# A nanobody against a putative phage tail assembly chaperone

A glutamate on one of the target's helices is the hub of this binding site, with aromatic, sulfur-containing and charged side chains of the nanobody gathered around it. The target is a putative phage tail assembly chaperone from Vibrionaceae. All structures and binding outcomes here are computed rather than measured.

Target sequence: METNKNEIVTKAETLSALELVKSMQGAQVAIVPISMRGHKIHDGMKFHVSLADYNKFLNSQQTGKISPTAAGKEFLMHTVDPEDAQLLEEILKVVGTIDTILPEVTNQISPNMQEALD

Starting nanobody: QVQLQESGGGLVQAGGSLRLSCAASGSVFWIRNADWDRQAPGKQRELVATILSRGATKYADSVKGRFTISRDNAKNTVYLQMNSLKPEDTAVYYCNARIMDYDGDLEDYWGQGTQVTVSS

Predicted structure:
Amino acid sequence: METNKNEIVTKAETLSALELVKSMQGAQVAIVPISMRGHKIHDGMKFHVSLADYNKFLNSQQTGKISPTAAGKEFLMHTVDPEDAQLLEEILKVVGTIDTILPEVTNQISPNMQEALD
Amino acid sequence: QVQLQESGGGLVQAGGSLRLSCAASGSVFWIRNADWDRQAPGKQRELVATILSRGATKYADSVKGRFTISRDNAKNTVYLQMNSLKPEDTAVYYCNARIMDYDGDLEDYWGQGTQVTVSS
Repeated sequence: METNKNEIVTKAETLSALELVKSMQGAQVAIVPISMRGHKIHDGMKFHVSLADYNKFLNSQQTGKISPTAAGKEFLMHTVDPEDAQLLEEILKVVGTIDTILPEVTNQISPNMQEALD
Repeated sequence: QVQLQESGGGLVQAGGSLRLSCAASGSVFWIRNADWDRQAPGKQRELVATILSRGATKYADSVKGRFTISRDNAKNTVYLQMNSLKPEDTAVYYCNARIMDYDGDLEDYWGQGTQVTVSS
């Protein structure tokens, strides 16, 4: 009885953490407001980032085969909501926009693993 | 260098089905979007279906409900499932795609086409 009770309690505690982690899986959504030179361009452009998309982007940075700028542009174009794709493509033709948009997307999809420890 | 190759065309009776494939090979980083076009003899080339990187699709009115465009990004392949085929679907079908290569160039590519013939 004690061994079975201990196993049941341990299993229940593990399932709770497991269920919480599983609820964090799936595509993540970043929402990026865009203003340029004092003009509001978009109130919140949405990017839907799957694990496969993110891993493809990250792995491309380790091979050295594609430039970081080209990989970043295509990552953004691949993940953006279709209704915003034309606007984003034009935004990315403006010097320096990728340096702001790309980190904002990747930062928003981060699970912020250190935040709870503070 | 990127190349597109269509396959899956042929002769089929009206009411039948075909599945076309368009495989991208070479320096393919990501397919941004892809189209299937068709051209019947003596007619203008016609857009049949479009698929975007996130899988949003558009169809010509003449094929809605009968044709389905899809993609397999892991295989760099785009498909056109054609059901309930009609003699007026007889044409050469062309795949085209906008592709980012590993040099960072975003270019349009065209396949050589595959014949679809639908008999009465």

Residues are numbered sequentially along each chain, not by an antibody scheme. The glutamate is target Glu74, which meets binder Phe29, Trp30 and Arg32 of the CDR1 loop and Met100 of CDR3. CDR2 lies against target His78. Each trial modifies the best design so far, called the incumbent, and every substitution is in the binder.

## CDR1 and CDR2 along the helices

Trial 1 changes phenylalanine 29 to tyrosine, and predicted affinity is lower. The original ring rests against target Lys56, Ser60, Ile66, Ala71 and Glu74. An added hydroxyl may be awkward to accommodate there, but the variant has no reliable modelled pose to confirm this.

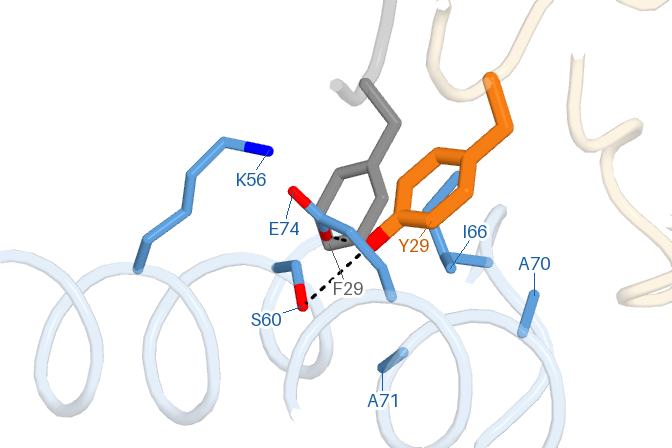
Phenylalanine 29 to tyrosine, with the old side chain gray, the new one orange, and target residues including Ser60, Ile66 and Glu74 blue. Throughout, dashed lines are the polar contacts of just the one model drawn; the text goes by what most predictions agree on, which may be fewer bonds.

Trial 2 combines phenylalanine 29 to serine, leucine 52 to lysine, serine 53 to glycine and tyrosine 102 to phenylalanine, and is expected to reduce affinity. Its placement is uncertain. Serine cannot cover the surface that Phe29 does, a plausible cost, although no substitution is isolated.

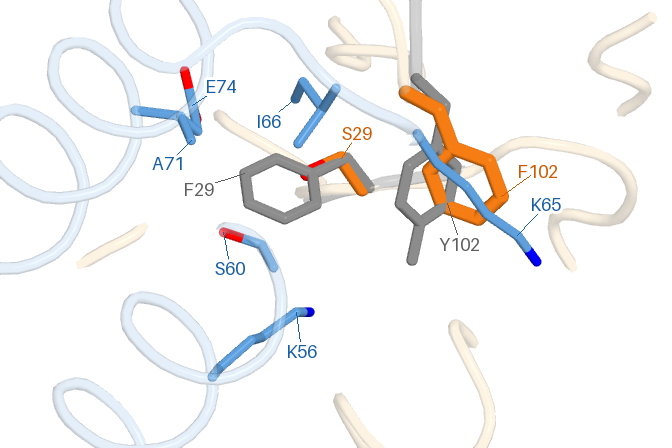
Phenylalanine 29 to serine and tyrosine 102 to phenylalanine, overlaid on the incumbent's pose near target Lys56, Lys65 and Ile66.

Trial 3, serine 53 to histidine with leucine 106 to serine, gives a poorer predicted binder. Ser53 lies against target His78, while Leu106 only grazes target Glu89. The new contacts are unresolved, and either substitution could be responsible.

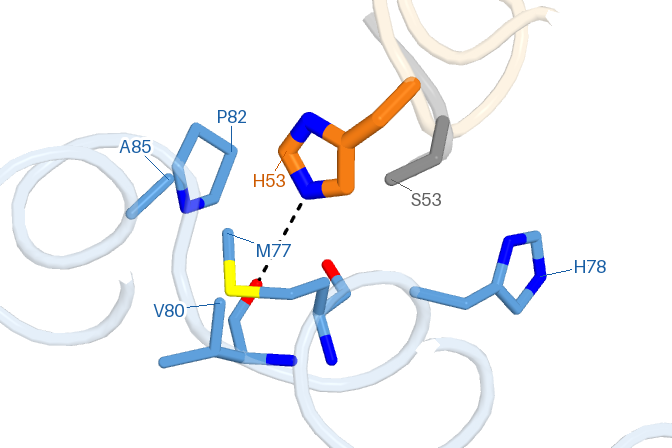
Serine 53 to histidine beside target Met77, His78 and Pro82.

Trial 4 changes tryptophan 30 to tyrosine, leucine 52 to isoleucine, arginine 54 to asparagine and aspartate 101 to serine, a set predicted to be deleterious. Trp30 and Arg54 both reach target His78 and residues around it. Smaller replacements may cover less of that surface, though no dependable structure emerges.

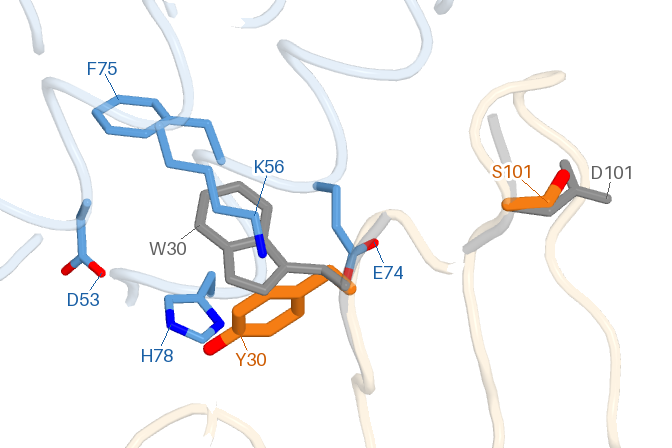
Tryptophan 30 to tyrosine and aspartate 101 to serine, superimposed on the incumbent's pose near target Lys56, Glu74 and His78.

## CDR2 and the edge of CDR3

Trial 5 makes the substitutions serine 53 to threonine, alanine 56 to asparagine, arginine 98 to leucine and tyrosine 102 to tryptophan, and is predicted to be neutral. Thr53 hydrogen-bonds to the backbone of target Met77, and Asn56 reaches target Pro82. Trp102 trades packing against target Lys65 and Ile66 for contact with Ser60 and a backbone hydrogen bond to Ile66.

However, the salt bridge from Arg98 to target Glu89 disappears, and binder Arg32 comes close to the like charge of target Lys73. Gains and losses may cancel. The starting design remains the incumbent.

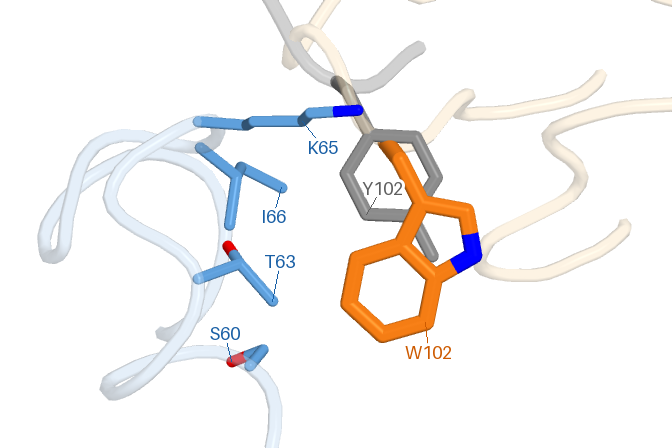
Tyrosine 102 to tryptophan beside target Ser60, Lys65 and Ile66.

Trial 6 pairs arginine 54 to glutamine with leucine 106 to phenylalanine and is expected to be a weaker binder. Arg54 spans target His48, His78, Thr79 and Pro82. Glutamine is shorter and uncharged, but where it settles is unclear.

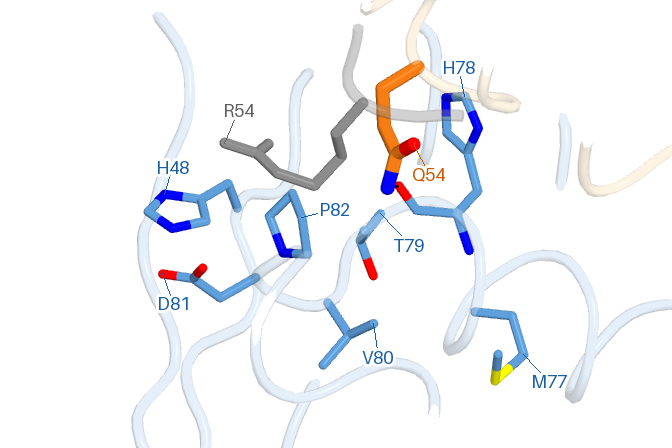
Arginine 54 to glutamine near target His48, His78 and Pro82.

Trial 7 tests leucine 106 to phenylalanine alone, and predicted affinity is lower. Leucine's marginal contact with target Glu89 does not explain this, and the variant cannot be placed reliably. The loss in trial 6 therefore need not come from Gln54.

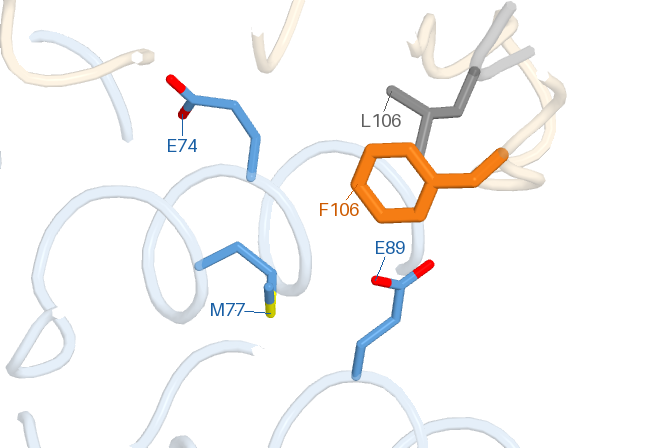
Leucine 106 to phenylalanine near target Glu74, Met77 and Glu89.

## The CDR1 aromatics and the His78 patch

Trial 8, tryptophan 30 to tyrosine with arginine 54 to serine, is predicted to be deleterious. Trp30 lies across target Lys56, Glu74 and His78. As in trial 4, both large side chains shrink together and the pose is uncertain, so their contributions cannot be separated.

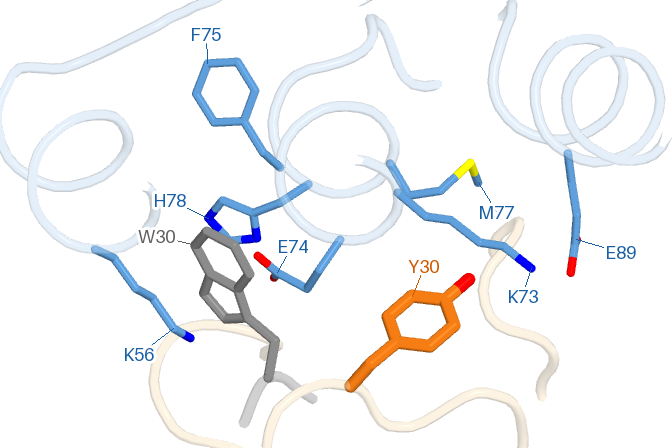
Tryptophan 30 to tyrosine beside target Lys56, Glu74 and His78.

Trial 9 changes phenylalanine 29 to lysine and serine 53 to arginine, which is expected to reduce affinity. The ring beside target Lys56 gives way to a positive charge. Lost packing and repulsion are reasonable suspects, with no trustworthy geometry to check them against.

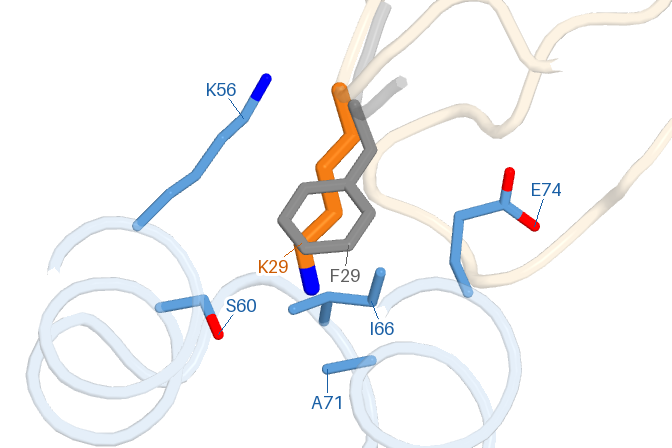
Phenylalanine 29 to lysine, overlaid on the incumbent's pose near target Lys56, Ile66 and Glu74.

Trial 10 brings together phenylalanine 29 to asparagine, serine 53 to arginine, tyrosine 102 to aspartate and glycine 104 to serine. The result is a poorer predicted binder. Its contacts are undetermined, but the rings that touch target Ile66 become small polar groups, which probably suit that nonpolar side chain less well.

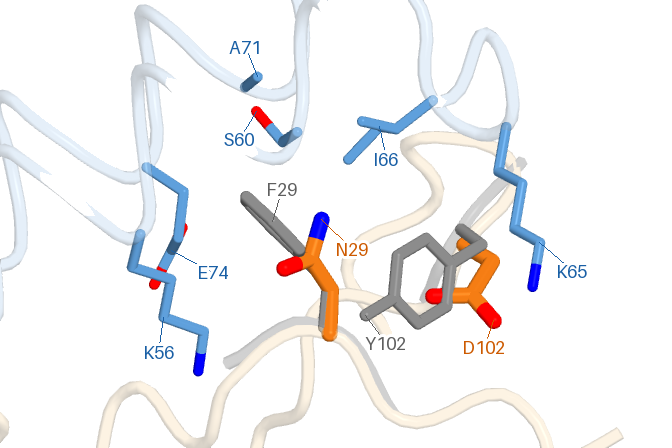
Phenylalanine 29 to asparagine and tyrosine 102 to aspartate, superimposed on the incumbent's pose around target Lys65 and Ile66.

In trial 11, with serine 53 to asparagine and glycine 104 to tyrosine, predicted affinity is lower. Ser53 touches target His78, and Gly104 just brushes target Ala70. Replacing a flexible glycine might strain CDR3, but without a settled pose this is conjecture.

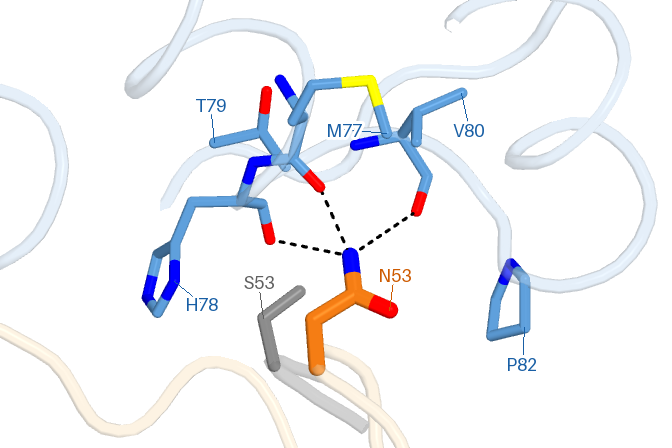
Serine 53 to asparagine near target Met77, His78 and Val80.

## The surface around Glu74 and Met77

Trial 12 changes serine 53 to histidine and methionine 100 to phenylalanine, and is expected to enhance affinity. His53 keeps the contact with target His78 and adds a hydrogen bond to its backbone. Where Met100 meets target Glu74, Phe100 also covers Lys73 and Met77, a flat ring suiting the nonpolar stretches of these side chains. Binder Arg32 loses its salt bridge to target Glu89 and gains a hydrogen bond to the Met77 backbone.

His53 also appears in trial 3, so it does not guarantee a gain. Both substitutions enter the new incumbent.

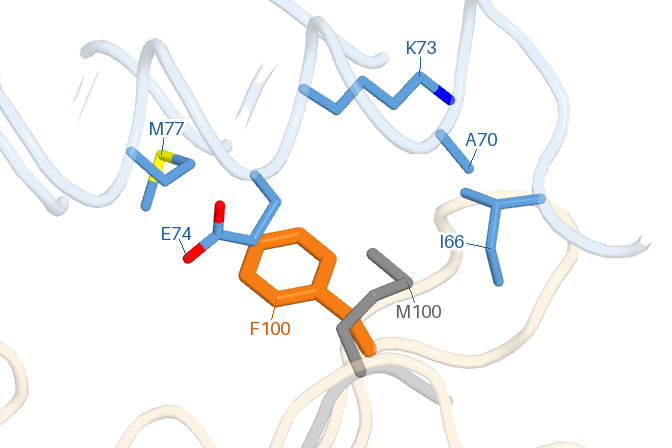
Methionine 100 to phenylalanine beside target Lys73, Glu74 and Met77.

Trial 13 applies arginine 32 to lysine, histidine 53 to serine, phenylalanine 100 to methionine and aspartate 105 to proline, and is expected to be a far weaker binder. No clear pose results. Besides undoing trial 12, it may disturb the bond from Arg32 to target Met77, and proline may distort CDR3.

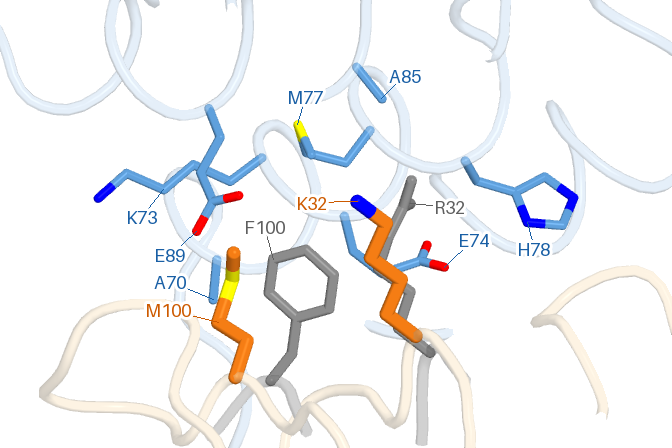
Phenylalanine 100 to methionine and arginine 32 to lysine, overlaid on the incumbent's pose near target Glu74, Met77 and Glu89.

## CDR1 from Ser60 to Met77

Trial 14 tries phenylalanine 29 to tyrosine on the current incumbent and is predicted to be deleterious. Tyr29 hydrogen-bonds to target Ser60 but loses packing against Ala70 and Ala71. Binder Trp30 and Arg54 also gain hydrogen bonds, to target Glu74 and the His48 backbone respectively. The added bonds apparently fail to repay the lost nonpolar contact, and the incumbent stays.

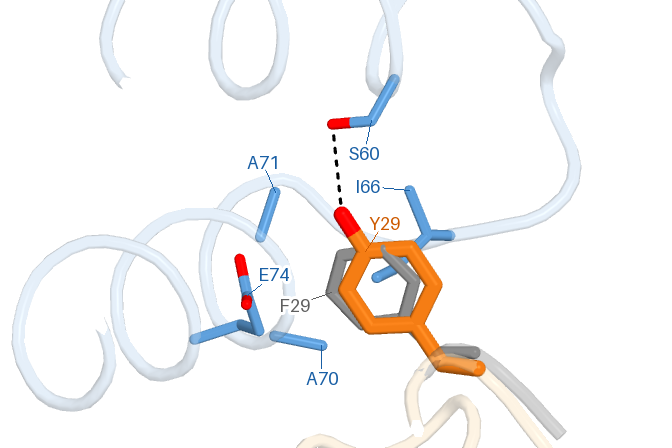
Phenylalanine 29 to tyrosine among target Ser60, Ala70 and Ala71.

Trial 15 combines phenylalanine 29 to tyrosine, tryptophan 30 to alanine, leucine 52 to asparagine and glutamate 107 to tyrosine, and predicted affinity is higher. Tyr29 bonds to target Ser60 and this time retains Ala71. Ala30 keeps contact with target Glu74 but not Lys56, and binder Phe100 loses target Lys73. Positions 52 and 107 make no lasting target contact before or after.

Since Tyr29 alone is unfavorable, the gain depends on at least one of its companions. Perhaps removing the bulky tryptophan lets the tyrosine settle. All four substitutions are carried forward.

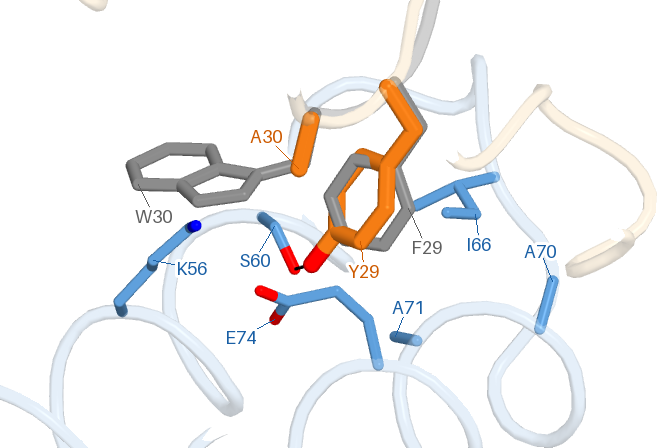
Phenylalanine 29 to tyrosine and tryptophan 30 to alanine near target Lys56, Ser60, Ala71 and Glu74.

Trial 16, arginine 32 to phenylalanine, is predicted to be beneficial. Phe32 gives up the hydrogen bond to the backbone of target Met77 but still lies against that residue, and aromatic rings generally pair well with methionine. Binder Tyr29 gains contact with target Lys56, while binder His53 shifts its hydrogen bond from the backbone of target His78 to that of Val80 and reaches Pro82. Binder Arg54 loses a hydrogen bond to target His78. Improved packing plausibly outweighs the lost bonds, and this variant becomes the incumbent.

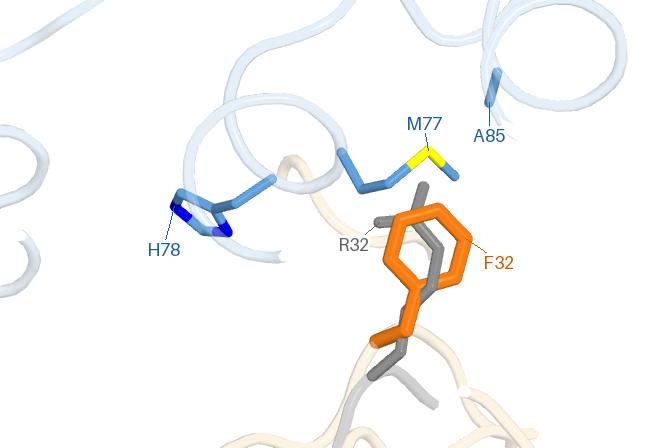
Arginine 32 to phenylalanine beside target Met77, His78 and Ala85.

## The whole interface

The best design comes from trial 16 and is a far better predicted binder than the start, although its modelled interface is only moderately certain. Its new residues are Tyr29, Ala30, Phe32, Asn52, His53, Phe100 and Tyr107.

Final nanobody: QVQLQESGGGLVQAGGSLRLSCAASGSVYAIFNADWDRQAPGKQRELVATINHRGATKYADSVKGRFTISRDNAKNTVYLQMNSLKPEDTAVYYCNARIFDYDGDLYDYWGQGTQVTVSS

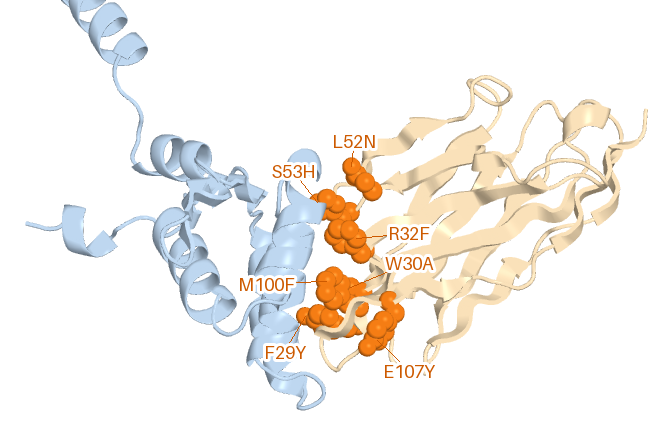
The final complex, with the target pale blue, the binder pale orange and side chains that differ from the start as orange spheres.

The predictions favor aromatic binder side chains across this site: position 29 among target Ser60, Ile66, Ala71 and Glu74, Phe32 on Met77, Phe100 over Glu74 and Met77, and Tyr102 against Lys65 and Ile66. Only Phe32 is shown to help as a single substitution, and tyrosine at 29 is favored only in the company of Ala30, Asn52 and Tyr107.

Polar contacts complete the favored interface. Binder His53 lies on target His78 and Pro82 and bonds to the Val80 backbone, while binder Arg54 and Arg98 form salt bridges with target Asp53 and Glu89 respectively. The predictions disfavor phenylalanine at 106 and, on the evidence of combined substitutions only, small polar or charged residues at 29 and shorter replacements for Arg54. They do not reliably reward extra hydrogen bonds gained at the expense of packing.